A helical methionine, set among isoleucine and leucine side chains, formed the centre of the binding site on the target, the phosphotransferase system phosphocarrier protein HPr from Leptotrichiaceae.

Target sequence: MNKIKVKVLNEQGIHARPSTKICAITNKFSGNVFFRCDGENYDAKNIMTILLIGLEKGREFEIIADSGNEKEEMDLLNSLQRLIEIEQFN

Starting minibinder, 94 residues: GEEERREVTREARRENRRFMRRARANGEEELLRRFRQILLEAGEREESPAEILAKLLAVASTPEQRKGAAVIVFLHAGLGNDAAFRIAREALAQ

This is the structural model for those sequences.
């Protein structure tokens, strides 16, 4: 299991297209993926659950990846960090 | 204004959570699966709120499922989408 902390930087936050792009990455991952926010874990493979959190610009949260394979976990986390913080869903 | 939009957003999130809990308790996993599929495809294709709602309503058969569809369309479209906001506000008023 590995985790990272990320921050939402895009103006409109995580809604339709951002959440779809997240799911495109997380649904290919063999293990469990959670967004951890305010002490709660949300299934990051489920677009309806992601939309529930209200991840707006400025929000920080953790991404937890657990497949039993460290390389797969880190590759997933790095891909999500790039999407969220570097590309900002563009 | 902005305060009303924030309030409607909070209500929509509460209703979405309640909707998913009710659907699971009622064994409606296939409904949830079809909603997720419709939302994913809509995001890829940049479909309008009206197009998404029509697809969700085609598989929603109860007043509660239709309310769930309306609020998730708003959360999906984002806070700045006026059409989706009106859809959610109307549904939440019922």
């Amino acid at each position: 299991m590995n985790k990272i902390k990320v921050k939402v930087l895009n103006e409109q936050g995580i809604h339709a297209r951002p959440s779809t792009k997240i799911c495109a990455i997380t649904n290919k991952f063999s293990g469990n993926v959670f967004f951890r926010c305010d002490g709660e874990n949300y299934d990051a493979k489920n677009i309806m659950t992601i939309l529930l959190i209200g991840l707006e610009k400025g929000r920080e949260f953790e991404i937890i990846a657990d497949s039993g394979n460290e390389k797969e976990e880190m590759d997933l986390l790095n891909s999500l960090q790039r999407l969220i913080e570097i590309e900002q869903f563009n | 204004g902005e305060e009303e939009r924030r309030e409607v957003t909070r209500e929509a999130r509460r209703e979405n959570r309640r909707f998913m809990r009710r659907a699971r308790a009622n064994g409606e996993e296939e409904l949830l699966r079809r909603f997720r599929q419709i939302l994913l495809e809509a995001g890829e294709r940049e479909e309008s709120p009206a197009e998404i709602l029509a697809k969700l309503l085609a598989v929603a058969s109860t007043p509660e499922q239709r309310k769930g569809a309306a609020v998730i369309v708003f959360l999906h479209a984002g806070l700045g989408n006026d059409a989706a906001f009106r859809i959610a506000r109307e549904a939440l008023a019922q």

All structures and binding changes were computed, not measured. Initially, the methionine, target M48, was surrounded by binder N16, F19 and M20 from helix 1, L32, F35 and R36 from helix 2, and I72 from helix 4. Each step made one substitution in the binder, starting from the running best.

In step 1, the takeaway for R36Q was that predicted binding improved, and the substitution was kept. Arginine had rested against target N46, I47 and M48. Glutamine gave up M48 but hydrogen-bonded to the backbone of target K45 and I47, suggesting that its shorter, amide-tipped side chain matched these polar groups.

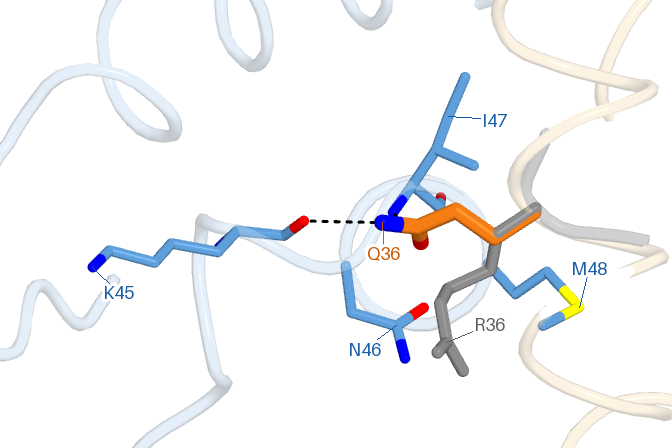
R36Q, with the old side chain gray, the new one orange, and target K45, N46, I47 and M48 blue. The close-ups each come from a single predicted structure, whose polar contacts are dashed; the description keeps to bonds found in a majority of the models.

For the L75Y variant in step 2, binding was expected to be far weaker than the running best's. This helix 4 leucine had only grazed target H15 and L51. Tyrosine reached target G54, but binder N16 and Q36 lost hydrogen bonds to target M48 and K45, respectively, perhaps because the ring shifted the interface.

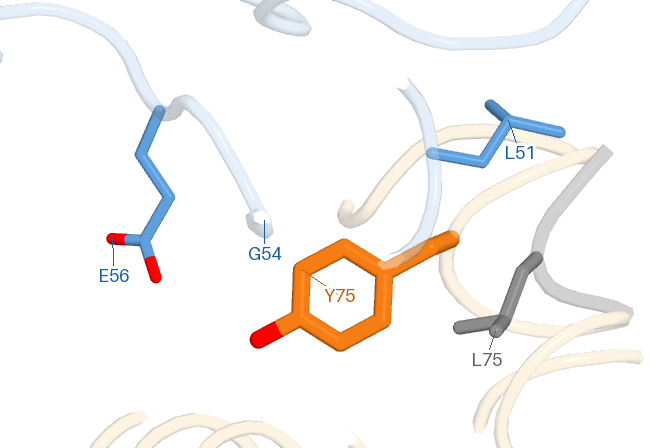
L75Y beside target L51, G54 and E56.

In step 3, H76L rendered the binder neither more nor less potent in the prediction, and was not kept. Histidine, on helix 4, had contacted target A16 and L51, with a backbone-to-backbone hydrogen bond to A16. Leucine retained only the A16 packing; new contacts elsewhere, including binder L75 against target L51, may have compensated.

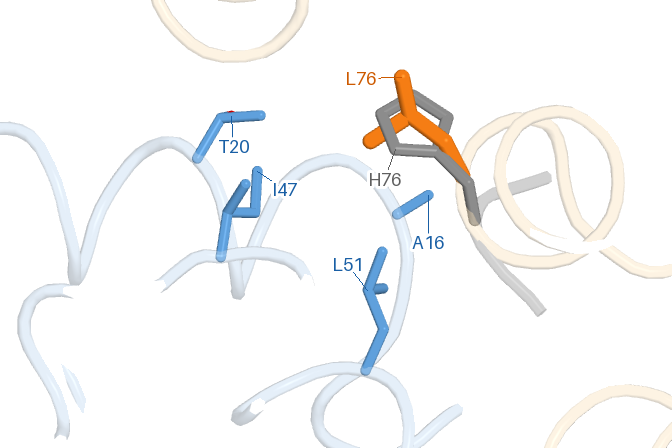
H76L with target A16, T20, I47 and L51.

Under H76F in step 4, modelled binding was better, and this variant became the running best. Phenylalanine preserved histidine's contacts, including the backbone hydrogen bond, and also reached target I47. A larger, nonpolar ring plausibly suited this hydrophobic patch.

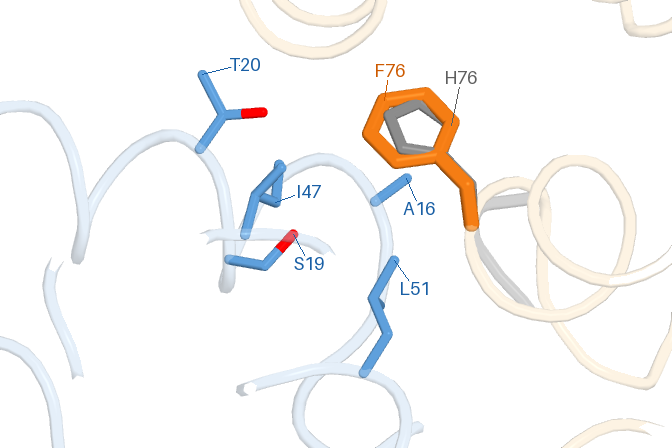
H76F with target A16, S19, T20, I47 and L51.

The result for Q36Y in step 5 was that predicted binding deteriorated sharply. Tyrosine lay against target N46 and M48 but lacked glutamine's hydrogen bonds to the target backbone, which packing apparently could not replace.

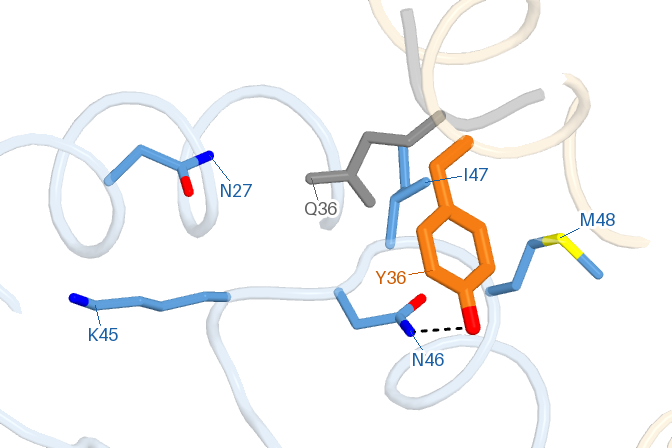
Q36Y near target K45, N46, I47 and M48.

For the F76K variant in step 6, the expectation was much weaker binding than the running best's. No reliable bound arrangement emerged, so its contacts could not be assessed. Placing a charge against target A16, I47 and L51 was a likely cost.

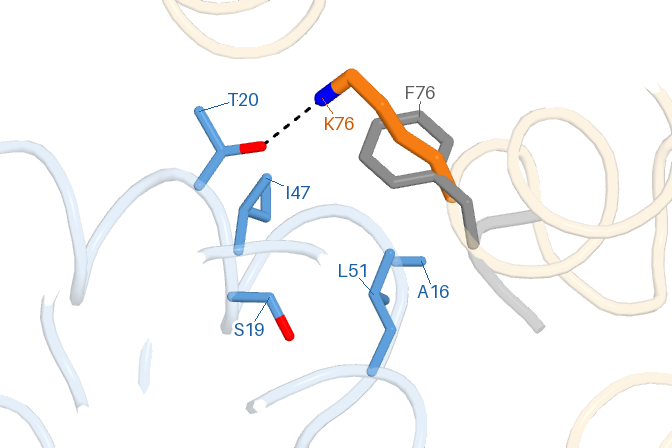
F76K with target A16, S19, T20, I47 and L51.

In step 7, I72S made the binder far less potent in the model. Isoleucine had leaned on target M48, which serine scarcely reached, and binder N16 and L39 also lost contacts with that residue. The small polar side chain probably left the methionine poorly enclosed.

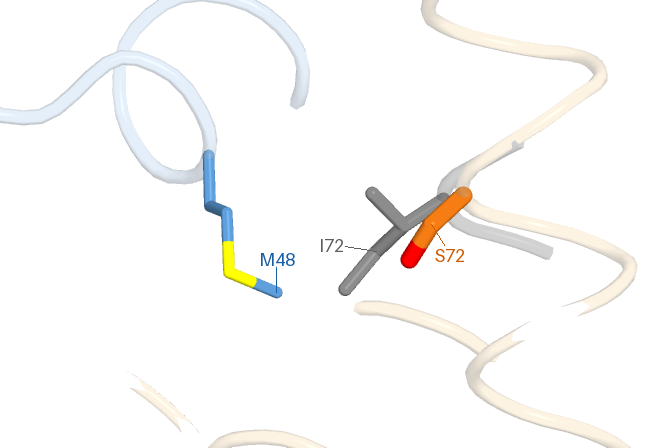
I72S beside target M48.

Under L32Y in step 8, computed binding was far worse. Tyrosine kept leucine's contact with target M48 and added a hydrogen bond to target N46. However, binder R13 lost its contact with target G54 and its salt bridge to target E56, suggesting that the extra bulk disturbed the fit elsewhere.

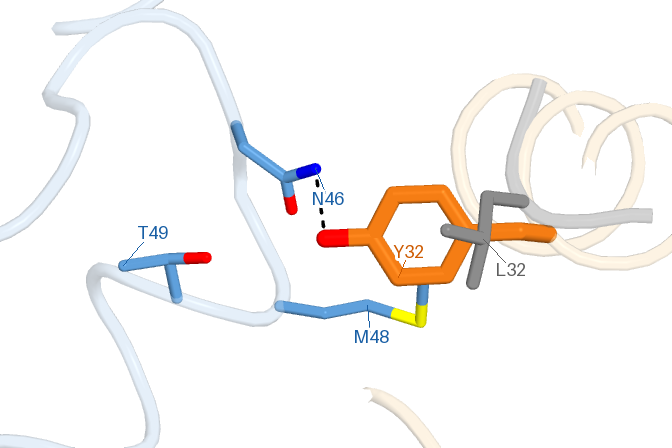
L32Y with target N46, M48 and T49.

The finding for L75K in step 9 was a steep decline in predicted binding. Lysine turned a marginal contact with target L51 into a hydrogen bond to its backbone, while binder R13 lost its packing against target L52 and G54. As with tyrosine here, a longer side chain seemed to gain locally at the expense of helix 1.

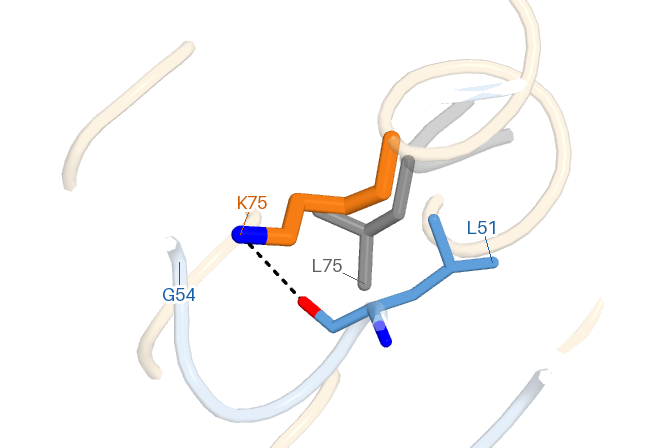
L75K beside target L51 and G54.

For the R13Y variant in step 10, binding was expected to be weaker than the running best's. This helix 1 position still touched target L52 and G54, but its salt bridge to target E56 became a hydrogen bond. The missing charge could have been responsible, as could the contacts that binder N16, L39 and I72 lost with target M48.

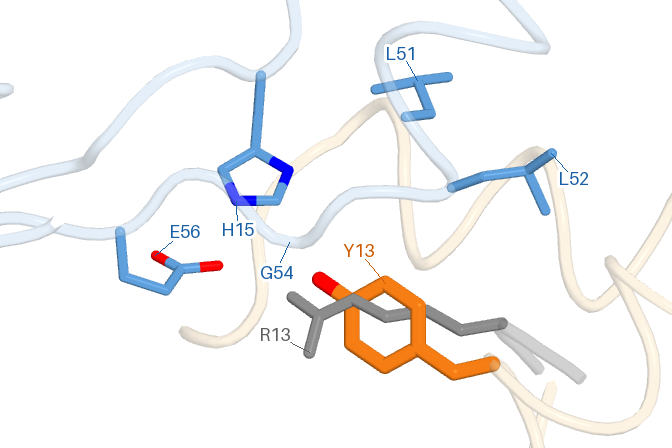
R13Y near target L52, G54 and E56.

In step 11, A42G left predicted potency essentially unchanged, and was not carried forward. Neither residue made a lasting target contact from this helix 2 position, consistent with the neutral result.

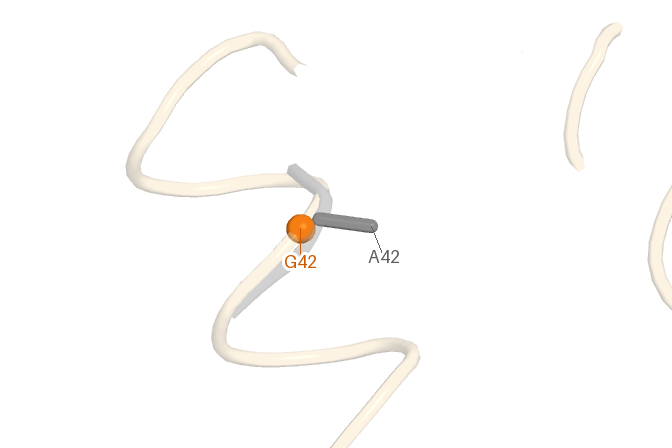
A42G, with no target residue close enough to be drawn.

Under F19I in step 12, modelled binding was worse. Phenylalanine had brushed target M48, whereas isoleucine made no stable contact, and binder L39 also parted from M48. These small changes did not clearly explain the loss, although the ring may have supported neighbouring binder side chains.

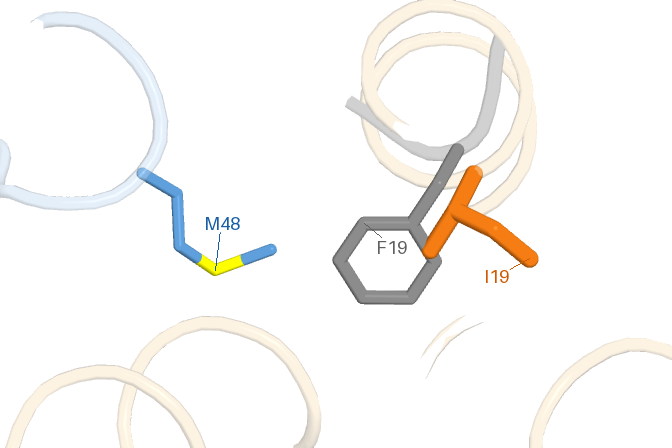
F19I beside target M48.

The takeaway for Q36F in step 13 was that predicted binding deteriorated greatly. The variant could not be placed on the target with confidence. Phenylalanine's side chain had no means of forming glutamine's hydrogen bonds, which probably contributed.

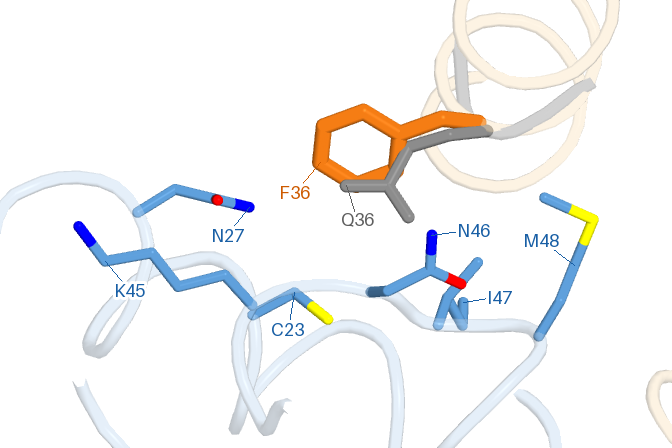
Q36F laid onto the earlier design's pose, near target K45, N46, I47 and M48.

For the Q36M variant in step 14, computed binding was far weaker than the running best's. Methionine fitted against target N46, I47 and M48 without hydrogen-bonding to the backbone. Because it was close to glutamine in size, the result pointed to the amide as the important feature.

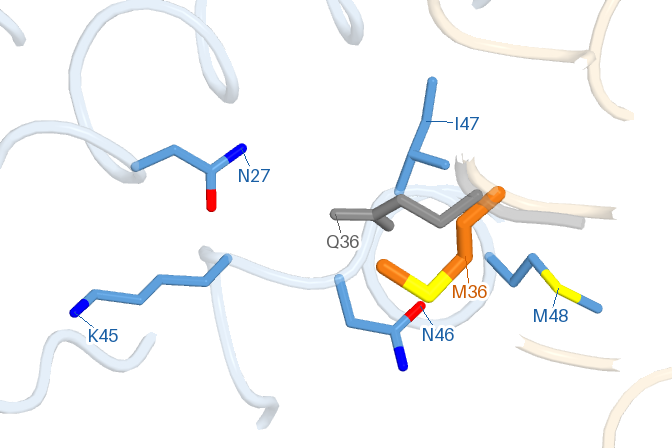
Q36M near target K45, N46, I47 and M48.

In step 15, L40S rendered the binder much less potent in the prediction. This helix 2 leucine had covered target T20, C23 and I47, whereas serine only skimmed T20 and I47. Lost hydrophobic burial was the likely cause.

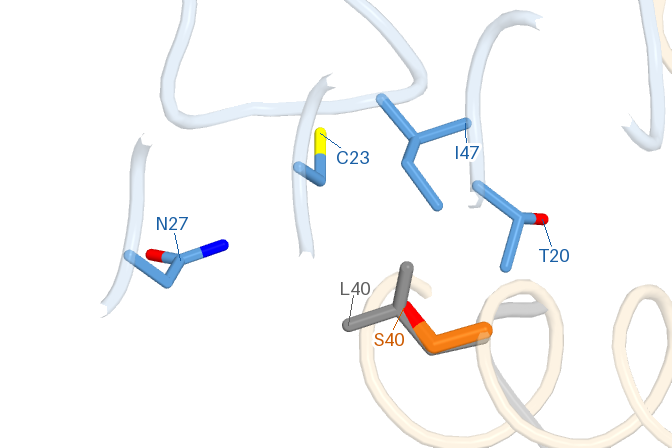
L40S with target T20, C23, N27 and I47.

Under N16L in step 16, predicted binding was better, and the substitution joined the running best. Asparagine had touched target L52 and hydrogen-bonded to the backbone of target M48; leucine packed against both. Nonpolar contact apparently outweighed the hydrogen bond, so the loss of that bond in earlier variants need not have caused their decline.

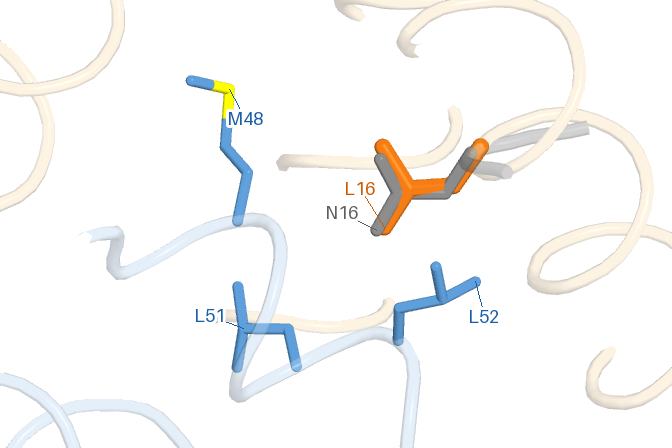
N16L with target M48, L51 and L52.

The result for E46S in step 17 was that modelled binding held steady, and the substitution was not kept. This binder loop glutamate had formed a salt bridge with target R17 in the starting design but hardly touched it in the running best. Serine made no persistent contact, and there was presumably little to lose.

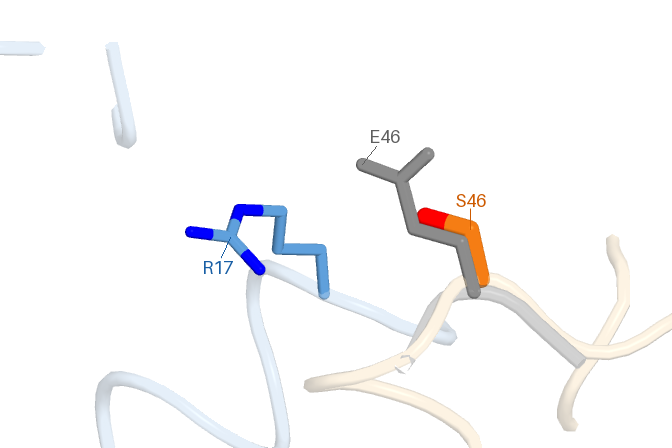
E46S beside target R17.

The best design overall carried R36Q, H76F and N16L. It was predicted to bind far better than the start, with a confidently modelled interface.

Final sequence: GEEERREVTREARRELRRFMRRARANGEEELLRRFQQILLEAGEREESPAEILAKLLAVASTPEQRKGAAVIVFLFAGLGNDAAFRIAREALAQ

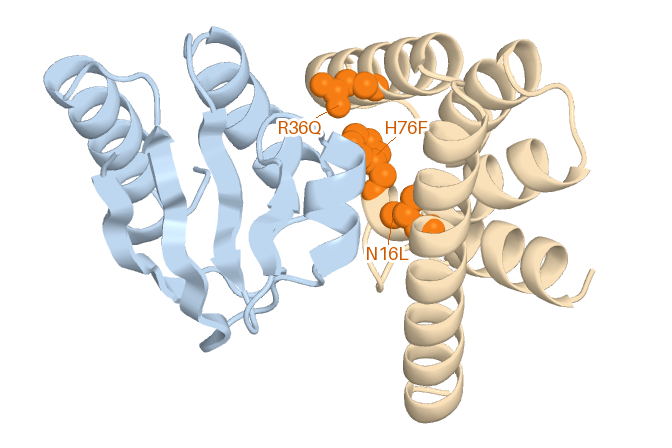
The whole final complex, with the target pale blue, the binder pale orange, and side chains that differ from the start as orange spheres.

The predictions favored a largely hydrophobic binder face with a precise polar anchor. Binder L16, M20, L32, F35 and I72 enclosed target M48, while binder L39, L40 and F76 covered target I47 and the adjoining surface. Among the residues tried, leucine served best at position 16 and phenylalanine at 76. The anchor was binder Q36, whose amide engaged the backbone of target K45 and I47 and outperformed arginine, methionine and both aromatic replacements. The predictions also favored retaining binder R13 and F19. They disfavored small polar residues at 40 and 72, lysine at 76, and longer, polar-tipped side chains at 32 and 75, even when these added a hydrogen bond.